# A minibinder at the surface of a Chloroflexota NUDIX hydrolase

Target, a NUDIX hydrolase from a Chloroflexota bacterium: MGQGSDARAYPSRPWVGVGAVVLHQGRVLLVRRGRPPGRGVWAFPGGAVDVGERVLDAARRELMEETGLHAEPLDVVDIYEYIERDDAGQVRYHYVILEVLLRLTGSPHAQAQDDAAAVRWFAPSELTAADVGPGVRRVVQRALAYLAAHDPTRGAGA

Starting binder, 64 residues: EVYLSNDEEFTIADAAMLMNVISKIMKKEGKKKGLTDEEIAEAMDAIYQRMKRRVKELEERRKQ

Co-folded model of the target and the binder:
Amino acid sequence: MGQGSDARAYPSRPWVGVGAVVLHQGRVLLVRRGRPPGRGVWAFPGGAVDVGERVLDAARRELMEETGLHAEPLDVVDIYEYIERDDAGQVRYHYVILEVLLRLTGSPHAQAQDDAAAVRWFAPSELTAADVGPGVRRVVQRALAYLAAHDPTRGAGA
Amino acid sequence: EVYLSNDEEFTIADAAMLMNVISKIMKKEGKKKGLTDEEIAEAMDAIYQRMKRRVKELEERRKQ
């Protein structure tokens, strides 16, 4: 990879993205990547936060664009970072990805749209499959903890 | 040198998961700059290969 061919190389600030985490009846929604790199792996729907867009709104928008689902965002429940330095120690790439928990407000019937090859609701027991990374389980556990702590019908999340 | 958060159990599948968001960022911003699909794909592949290399390094350390 040459220095002049890097579209996002050497940014003046981090690039920010979101993942959309939706739980319904104990299952989590994932989309299957249809294109390289990483084709065939299941991931949260997601994408870029646009300039002027709130993080929570970006997650709602990306969920709808990739899956057709409508949901209201609740909060950020996890953060992933990727930082790459070149041989001279200069930051070549810096991405911050915020995992946003959302609550469905409509039908749970999802459609794979945009670049997704498939969409599926995963039971917890299915999250150990080889094409689902352990990071998904970590995020789901954080989302469940959030719901338990902030569920008004169950008190302060007990 | 590559830093990945939550690296204690990070795998190649997790790297591919992160590419779902990173590729969207690169496509959107690359198009604004007039980059071709091929240039964007090359950049995405380069990032993914470096992530995979880092994951393999971490897996080797965990076996020691």
């Amino acid at each position: 990879m040459g220095q002049g061919s890097d579209a996002r190389a050497y940014p003046s600030r981090p690039w920010v993205g979101v993942g959309a985490v939706v739980l319904h009846q104990g299952r989590v929604l994932l989309v299957r990547r249809g294109r390289p790199p990483g084709r065939g792996v299941w991931a949260f729907p997601g994408g870029a936060v646009d300039v002027g867009e709130r993080v929570l709104d970006a997650a709602r928008r990306e969920l709808m664009e990739e899956t057709g689902l409508h949901a209201e965002p609740l909060d950020v429940v996890d953060i992933y970072e990727y930082i790459e330095r070149d041989d001279a120690g200069q930051v070549r790439y810096h991405y911050v990805i915020l995992e946003v928990l959302l609550r469905l407000t409509g039908s749970p019937h999802a459609q794979a749209q945009d670049d997704a090859a498939a969409v599926r609701w995963f039971a917890p027991s299915e999250l150990t499959a080889a094409d689902v990374g352990p990071g998904v389980r970590r995020v789901v556990q954080r989302a469940l903890a959030y719901l338990a702590a902030h569920d008004p019908t169950r008190g302060a999340g007990a | 040198e590559v830093y990945l958060s939550n690296d204690e159990e990070f795998t190649i599948a997790d790297a591919a998961m992160l590419m779902n968001v990173i590729s969207k960022i690169m496509k959107k911003e690359g198009k604004k700059k007039g980059l071709t699909d091929e240039e964007i794909a090359e950049a995405m592949d380069a990032i993914y290969q470096r992530m995979k290399r880092r994951v393999k390094e971490l897996e080797e350390r965990r076996k020691q």

The binder's short strand paired with the target strand running from Glu81 to Arg85. Its first helix lay across a largely hydrophobic surface and reached the target's acidic Glu62, Glu66 and Asp114, while its second helix met target Pro37, Tyr82 and Tyr93.

All structures and binding effects described here were computed, not measured. Each variant was made from, and compared with, the running best. Swapped residues always belong to the binder.

## The helix faces and the strand tip

The first variant carried leucine in place of Met17, which touched target Ala43, Phe44 and Tyr80, and valine in place of Ala46, which had no lasting contact. Predicted affinity decreased. Leu17 reached target Val136 but lost Phe44, so a branched chain may fit here less well than flexible methionine.

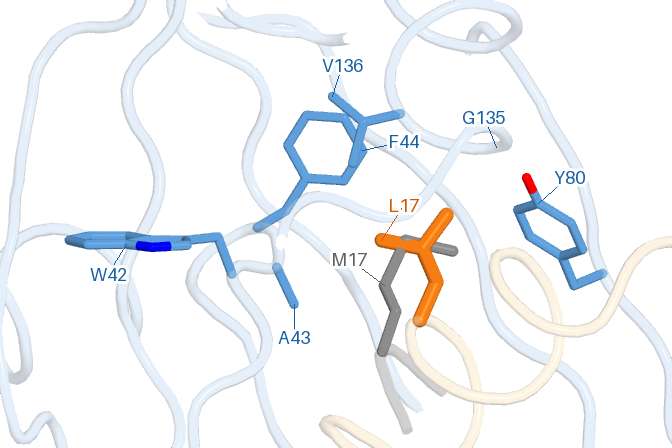
Leucine in place of Met17 near target Ala43, Phe44 and Tyr80, with the old side chain gray, the new one orange and target residues blue. Here and below, any dashes link polar atoms that lie close in one sampled model; only those that persist from model to model count as bonds in the text.

Next came glutamine in place of Glu1, whose backbone paired with target Arg85, and glycine in place of Ala16, which rested against target Gly38 and Val41. Predicted affinity increased, and this variant became the running best. The pairing persisted, Gly16 only grazed the target, and binder Met26 gained contact with target Tyr93. Removing a methyl group may have let the helix settle, although neither swap was tested alone.

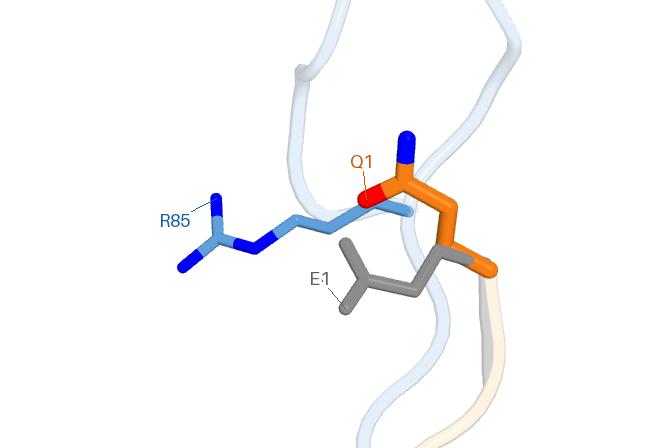
Glutamine in place of Glu1, beside target Arg85.

Proline in place of Ala13, which skimmed the target around Gly133, accompanied leucine in place of Lys24, which formed salt bridges with target Glu62, Glu66 and Asp114 and hydrogen-bonded to the Gly46 backbone. A large decrease in predicted affinity followed. Pro13 met target Gly133, while Leu24 touched target Gly47 and Asp115 without replacing those polar bonds. Losing the positive charge in an acidic pocket was a plausible cause.

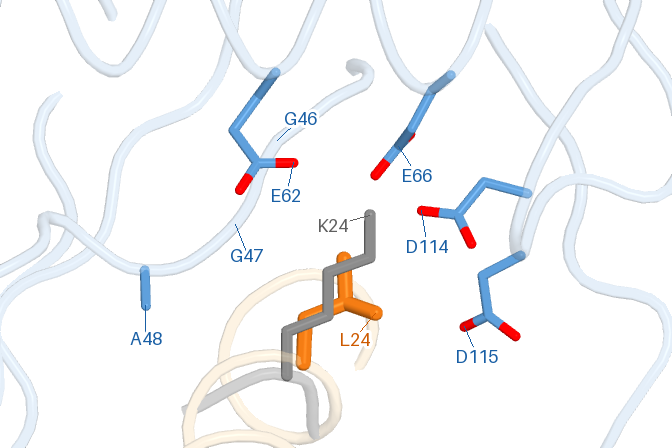
Leucine in place of Lys24, near target Glu62, Glu66, Asp114 and Asp115.

Another variant had tryptophan in place of Ile22, which contacted target Tyr95 and Ile97, and serine in place of Met44, which lay against target Pro37. Predicted affinity decreased. Trp22 exchanged target Ile97 for Tyr82, and Ser44 scarcely reached Pro37. Either the added bulk or the lost hydrophobic cover could have been responsible.

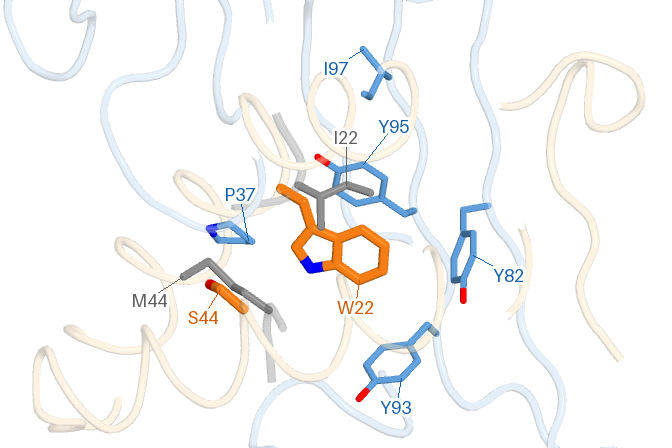
Tryptophan in place of Ile22 and serine in place of Met44, with target Pro37, Tyr82, Tyr95 and Ile97.

## The strand, second helix and interhelical loop

Glutamate in place of Leu4, which touched target Tyr82, was paired with methionine in place of Ile47, which sat among target Tyr82, Tyr93 and Tyr95. Predicted affinity was essentially unchanged, and neither swap was kept. Met47 retained those tyrosines, but Glu4 disengaged and binder Gln1 and Val2 lost contacts. New contacts at binder Ala13 and Leu18 may have compensated.

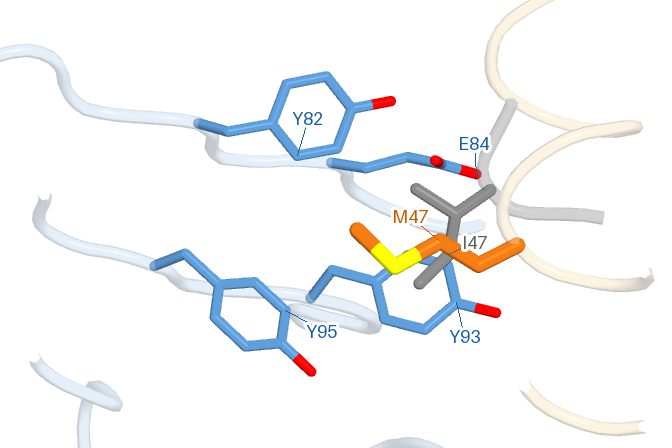
Methionine in place of Ile47, among target Tyr82, Tyr93 and Tyr95.

Arginine went in place of Lys33, which brushed target Ala9 and Tyr10, and glutamine in place of Arg50, which formed a salt bridge with target Glu84 near the like-charged Arg92. Predicted affinity held steady, leaving the running best as it was. Arg33 reached target Ala7, and Gln50 still touched Glu84. Relief of repulsion perhaps offset the lost bridge.

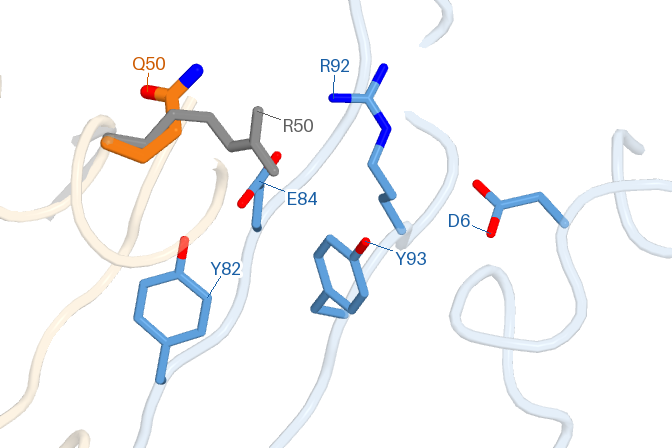
Glutamine in place of Arg50, near target Glu84 and Arg92.

Proline in place of Leu35 and asparagine in place of Glu39 altered residues with no persistent target contact. Predicted affinity decreased sharply. The complex could not be modelled reliably, so contacts offered no explanation, though proline might have distorted the loop between the helices.

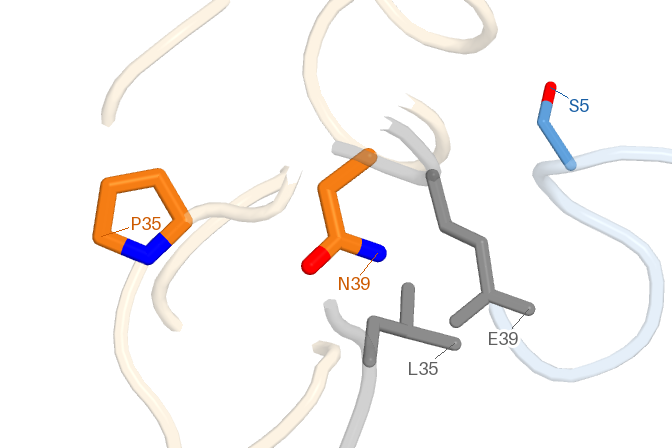
Proline in place of Leu35 and asparagine in place of Glu39, laid onto the earlier design's pose, with target Ser5.

Tyrosine in place of the same unengaged Leu35 came with tryptophan in place of Ile47, the residue among the target tyrosines. With little change in predicted affinity, the variant was set aside. Tyr35 reached target Ala7, while Trp47 kept target Tyr82 and Tyr93 but lost Tyr95. Both positions appeared to have room for a ring.

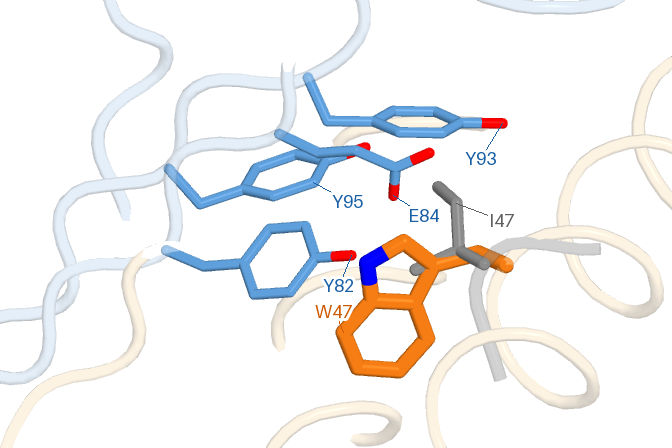
Tryptophan in place of Ile47, with target Tyr82, Tyr93 and Tyr95.

## The first helix and its surroundings

Glutamate returned in place of Gln1, the backbone partner of target Arg85, alongside aspartate in place of Gly16, which lightly touched target Arg33, Gly38 and Val41. The decrease in predicted affinity was large. Glu1 kept the pairing, and Asp16 pressed against Gly38 and Val41. This variant differed from the starting binder only at position 16, suggesting that a carboxylate suited that nonpolar spot poorly.

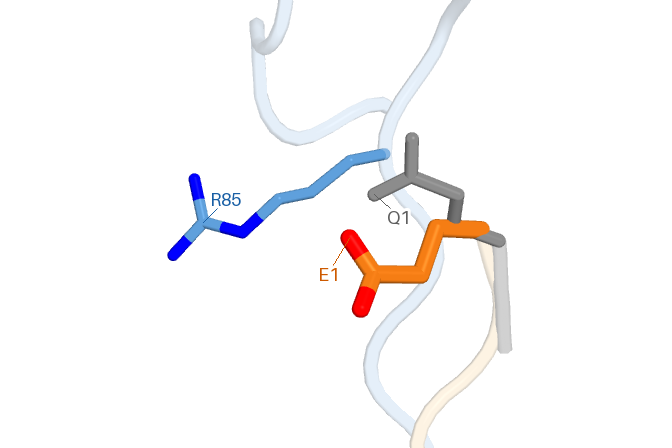
Glutamate in place of Gln1, beside target Arg85.

The next swaps were glutamine in place of Asp14, which touched target Gly133 and hydrogen-bonded to the Gly135 backbone, and threonine in place of Tyr48, which covered target Pro37 and Gly38. Predicted affinity decreased greatly, and the binder's placement was too uncertain to assign contacts. Asp14 may have been capping the start of a target helix, a role that favors aspartate, but the lost ring could also have mattered.

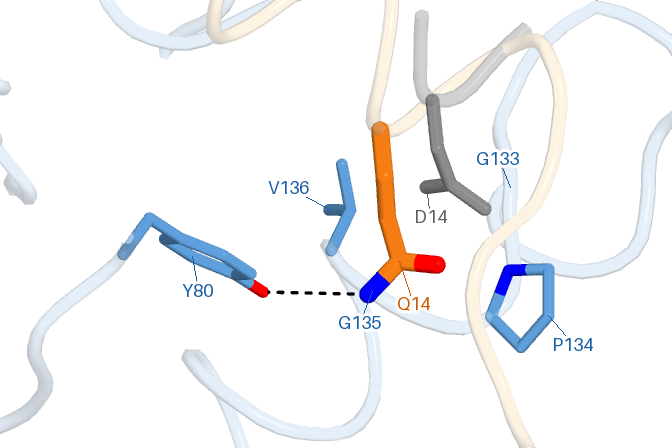
Glutamine in place of Asp14, near target Gly133, Pro134 and Gly135.

Phenylalanine in place of Met26, which touched target Tyr93, was combined with methionine in place of Arg50, the salt-bridge partner of target Glu84. Predicted affinity decreased. Phe26 added target Trp15, and Met50 touched Glu84 without a bridge. Because losing that bridge had been tolerated earlier, the rigid ring was a reasonable but unproven suspect.

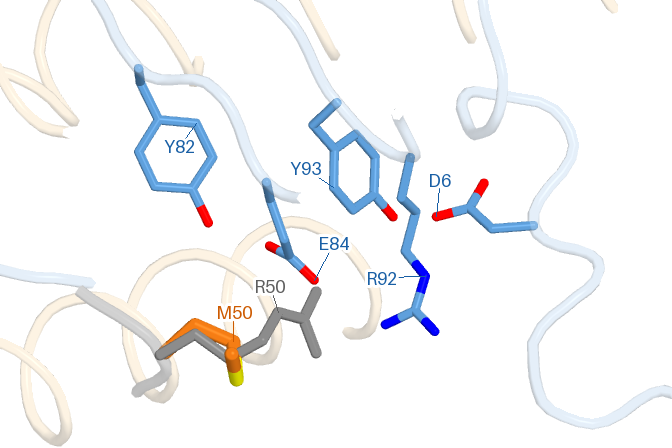
Methionine in place of Arg50, near target Glu84 and Arg92.

Serine in place of Glu9, which grazed target Pro134, accompanied tryptophan in place of Ile22, the neighbor of target Tyr95 and Ile97. Predicted affinity decreased steeply. Ser9 still grazed Pro134, Trp22 kept only Tyr95, and binder Asn20 lost its packing against target Arg33 and Ala43. Both Trp22 variants had lost Ile97, consistent with an oversized side chain.

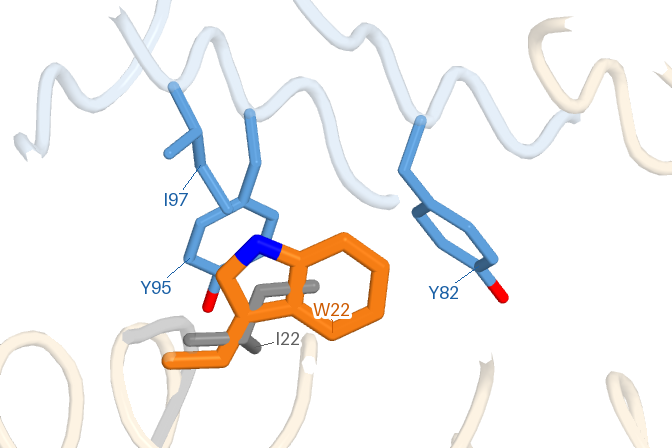
Tryptophan in place of Ile22, with target Tyr82, Tyr95 and Ile97.

Methionine went in place of Ala13, which skimmed target Val41 and Ala130 through Gly133, and threonine in place of Lys24, which engaged the acidic pocket. The pair decreased predicted affinity. Thr24 retained only target Gly47, whereas Met13 made firmer contacts than alanine had, possibly cushioning the loss of the salt bridges.

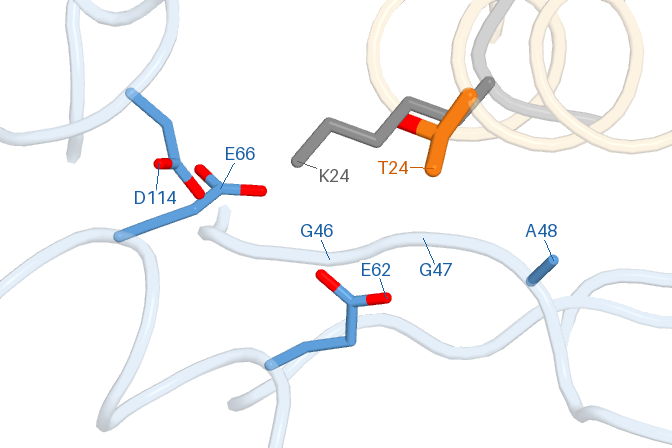
Threonine in place of Lys24, near target Gly47, Glu62, Glu66 and Asp114.

Leucine in place of the pocket-bound Lys24 was then joined by histidine in place of Lys28, which touched target Ala48 and formed a salt bridge with Asp50. Predicted affinity showed a large decrease. His28 kept Ala48 and hydrogen-bonded to Asp50, but Leu24 made no polar bonds, and binder Met19 and Asn20 lost hydrogen bonds. Removing both lysines probably loosened the helix's seating.

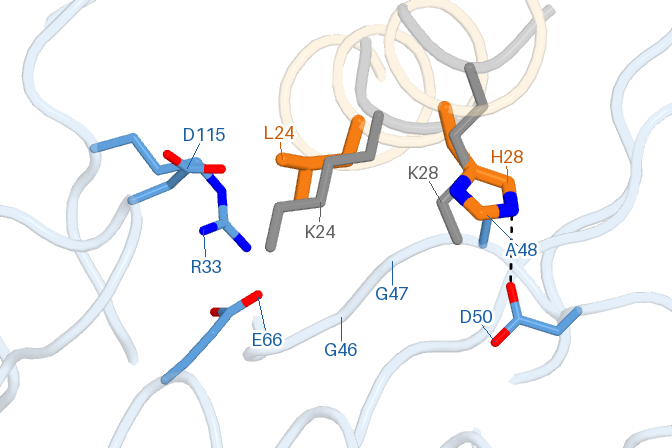
Leucine in place of Lys24 and histidine in place of Lys28, with target Asp50, Glu66 and Asp115.

Phenylalanine in place of Val21, which nestled against target Gly17, Gly46, Gly47 and Ile97, came with threonine in place of the salt-bridging Lys24. Predicted affinity decreased substantially. Phe21 kept Ile97 but shifted to target Val18, Gly19 and Phe44, and Thr24 touched only Gly47. The ring may have displaced the helix, compounding the missing charge.

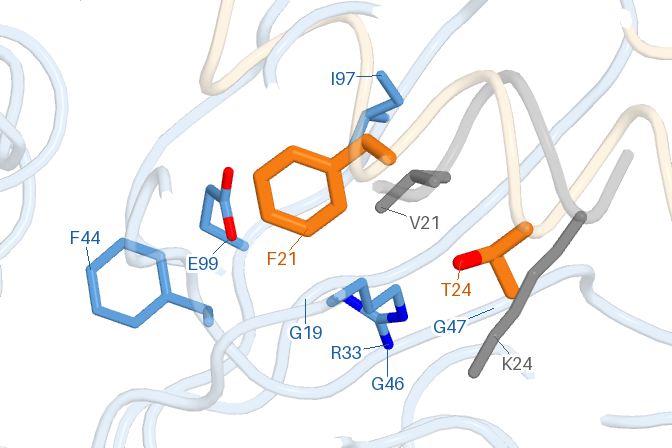
Phenylalanine in place of Val21 and threonine in place of Lys24, with target Gly19, Phe44, Gly47 and Ile97.

## The strand, its adjoining loop and the second helix

Histidine was placed at the site of Asn6, which touched target Tyr80 and hydrogen-bonded to Arg138 and the Ile79 backbone, with glutamine in place of Ala41, which had no lasting contact. Predicted affinity increased, and both swaps entered the running best. His6 preserved those interactions and added a hydrogen bond to target Asp78, while Gln41 bonded to the backbone of target Pro36. Either longer polar side chain could explain the gain.

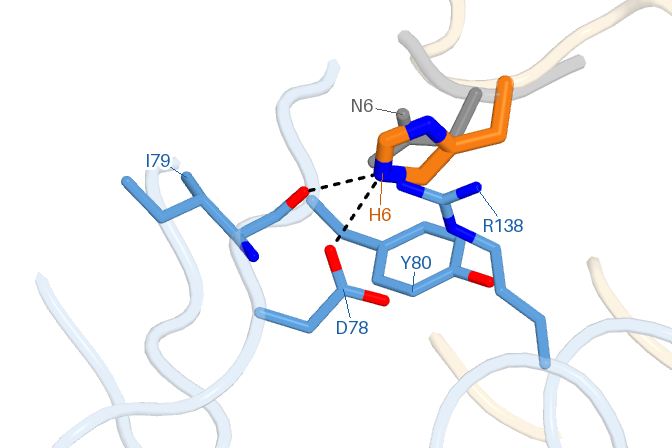
Histidine in place of Asn6, with target Asp78, Ile79, Tyr80 and Arg138.

Glutamate in place of Leu4, which touched target Tyr82, was now paired with phenylalanine in place of Thr11, which lay against target Pro134. Predicted affinity decreased sharply. Phe11 kept Pro134, Glu4 disengaged, and the binder strand lost contacts. Since Glu4 had been tolerated in another setting, the cause may have been Phe11 or uncompensated fraying of the strand.

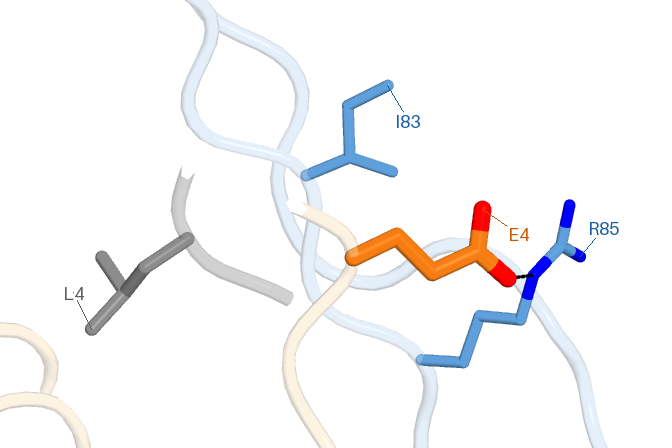
Glutamate in place of Leu4, with the old binder laid onto the new pose, near target Ile83 and Arg85.

Isoleucine in place of Val2, which contacted target Tyr82 and Glu84, accompanied phenylalanine in place of Tyr48, which covered target Pro37 and Gly38. Predicted affinity stayed about level, and neither swap was retained. Both residues kept their partners, suggesting that the tyrosine hydroxyl contributed little.

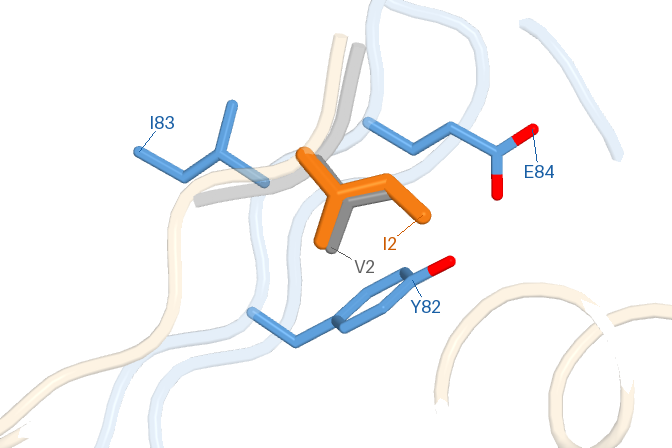
Isoleucine in place of Val2, beside target Tyr82 and Glu84.

## The whole interface

The best design overall: QVYLSHDEEFTIADAGMLMNVISKIMKKEGKKKGLTDEEIQEAMDAIYQRMKRRVKELEERRKQ

It carried glutamine in place of Glu1, histidine in place of Asn6, glycine in place of Ala16 and glutamine in place of Ala41. Predicted affinity had increased greatly from the start, and the interface was modelled with confidence.

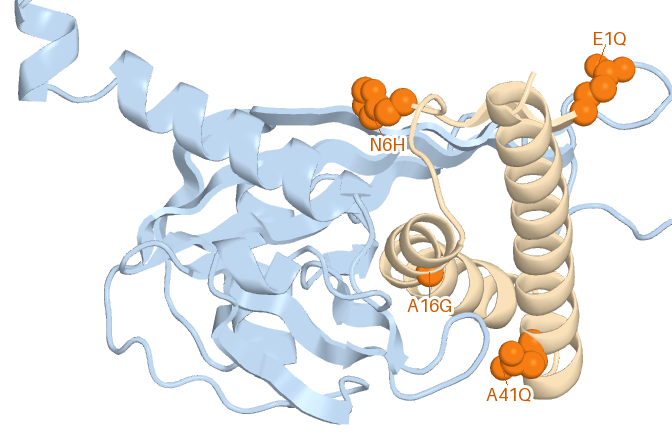
The final complex, with the target pale blue, the binder pale orange and side chains that differ from the start as orange spheres.

Because swaps came in pairs, preferences at single positions remained inferences. The predictions favored a first helix anchored by Lys24 near target Glu62 and Glu66; every variant lacking that lysine fared worse. Along this helix they favored aspartate at 14, a minimal residue at 16, flexible methionines at 17 and 26, and compact hydrophobic side chains at 21 and 22. Elsewhere on the binder, they favored hydrogen-bonding side chains at 6 and 41, and hydrophobic cover for target Pro37 from 44 and 48. Binder positions 2, 33 and 47 tolerated the alternatives tried. The predictions argued against neutral residues at 24, aspartate at 16, large rings at 21 or 22 and, less certainly, phenylalanine at 11 or proline at 35.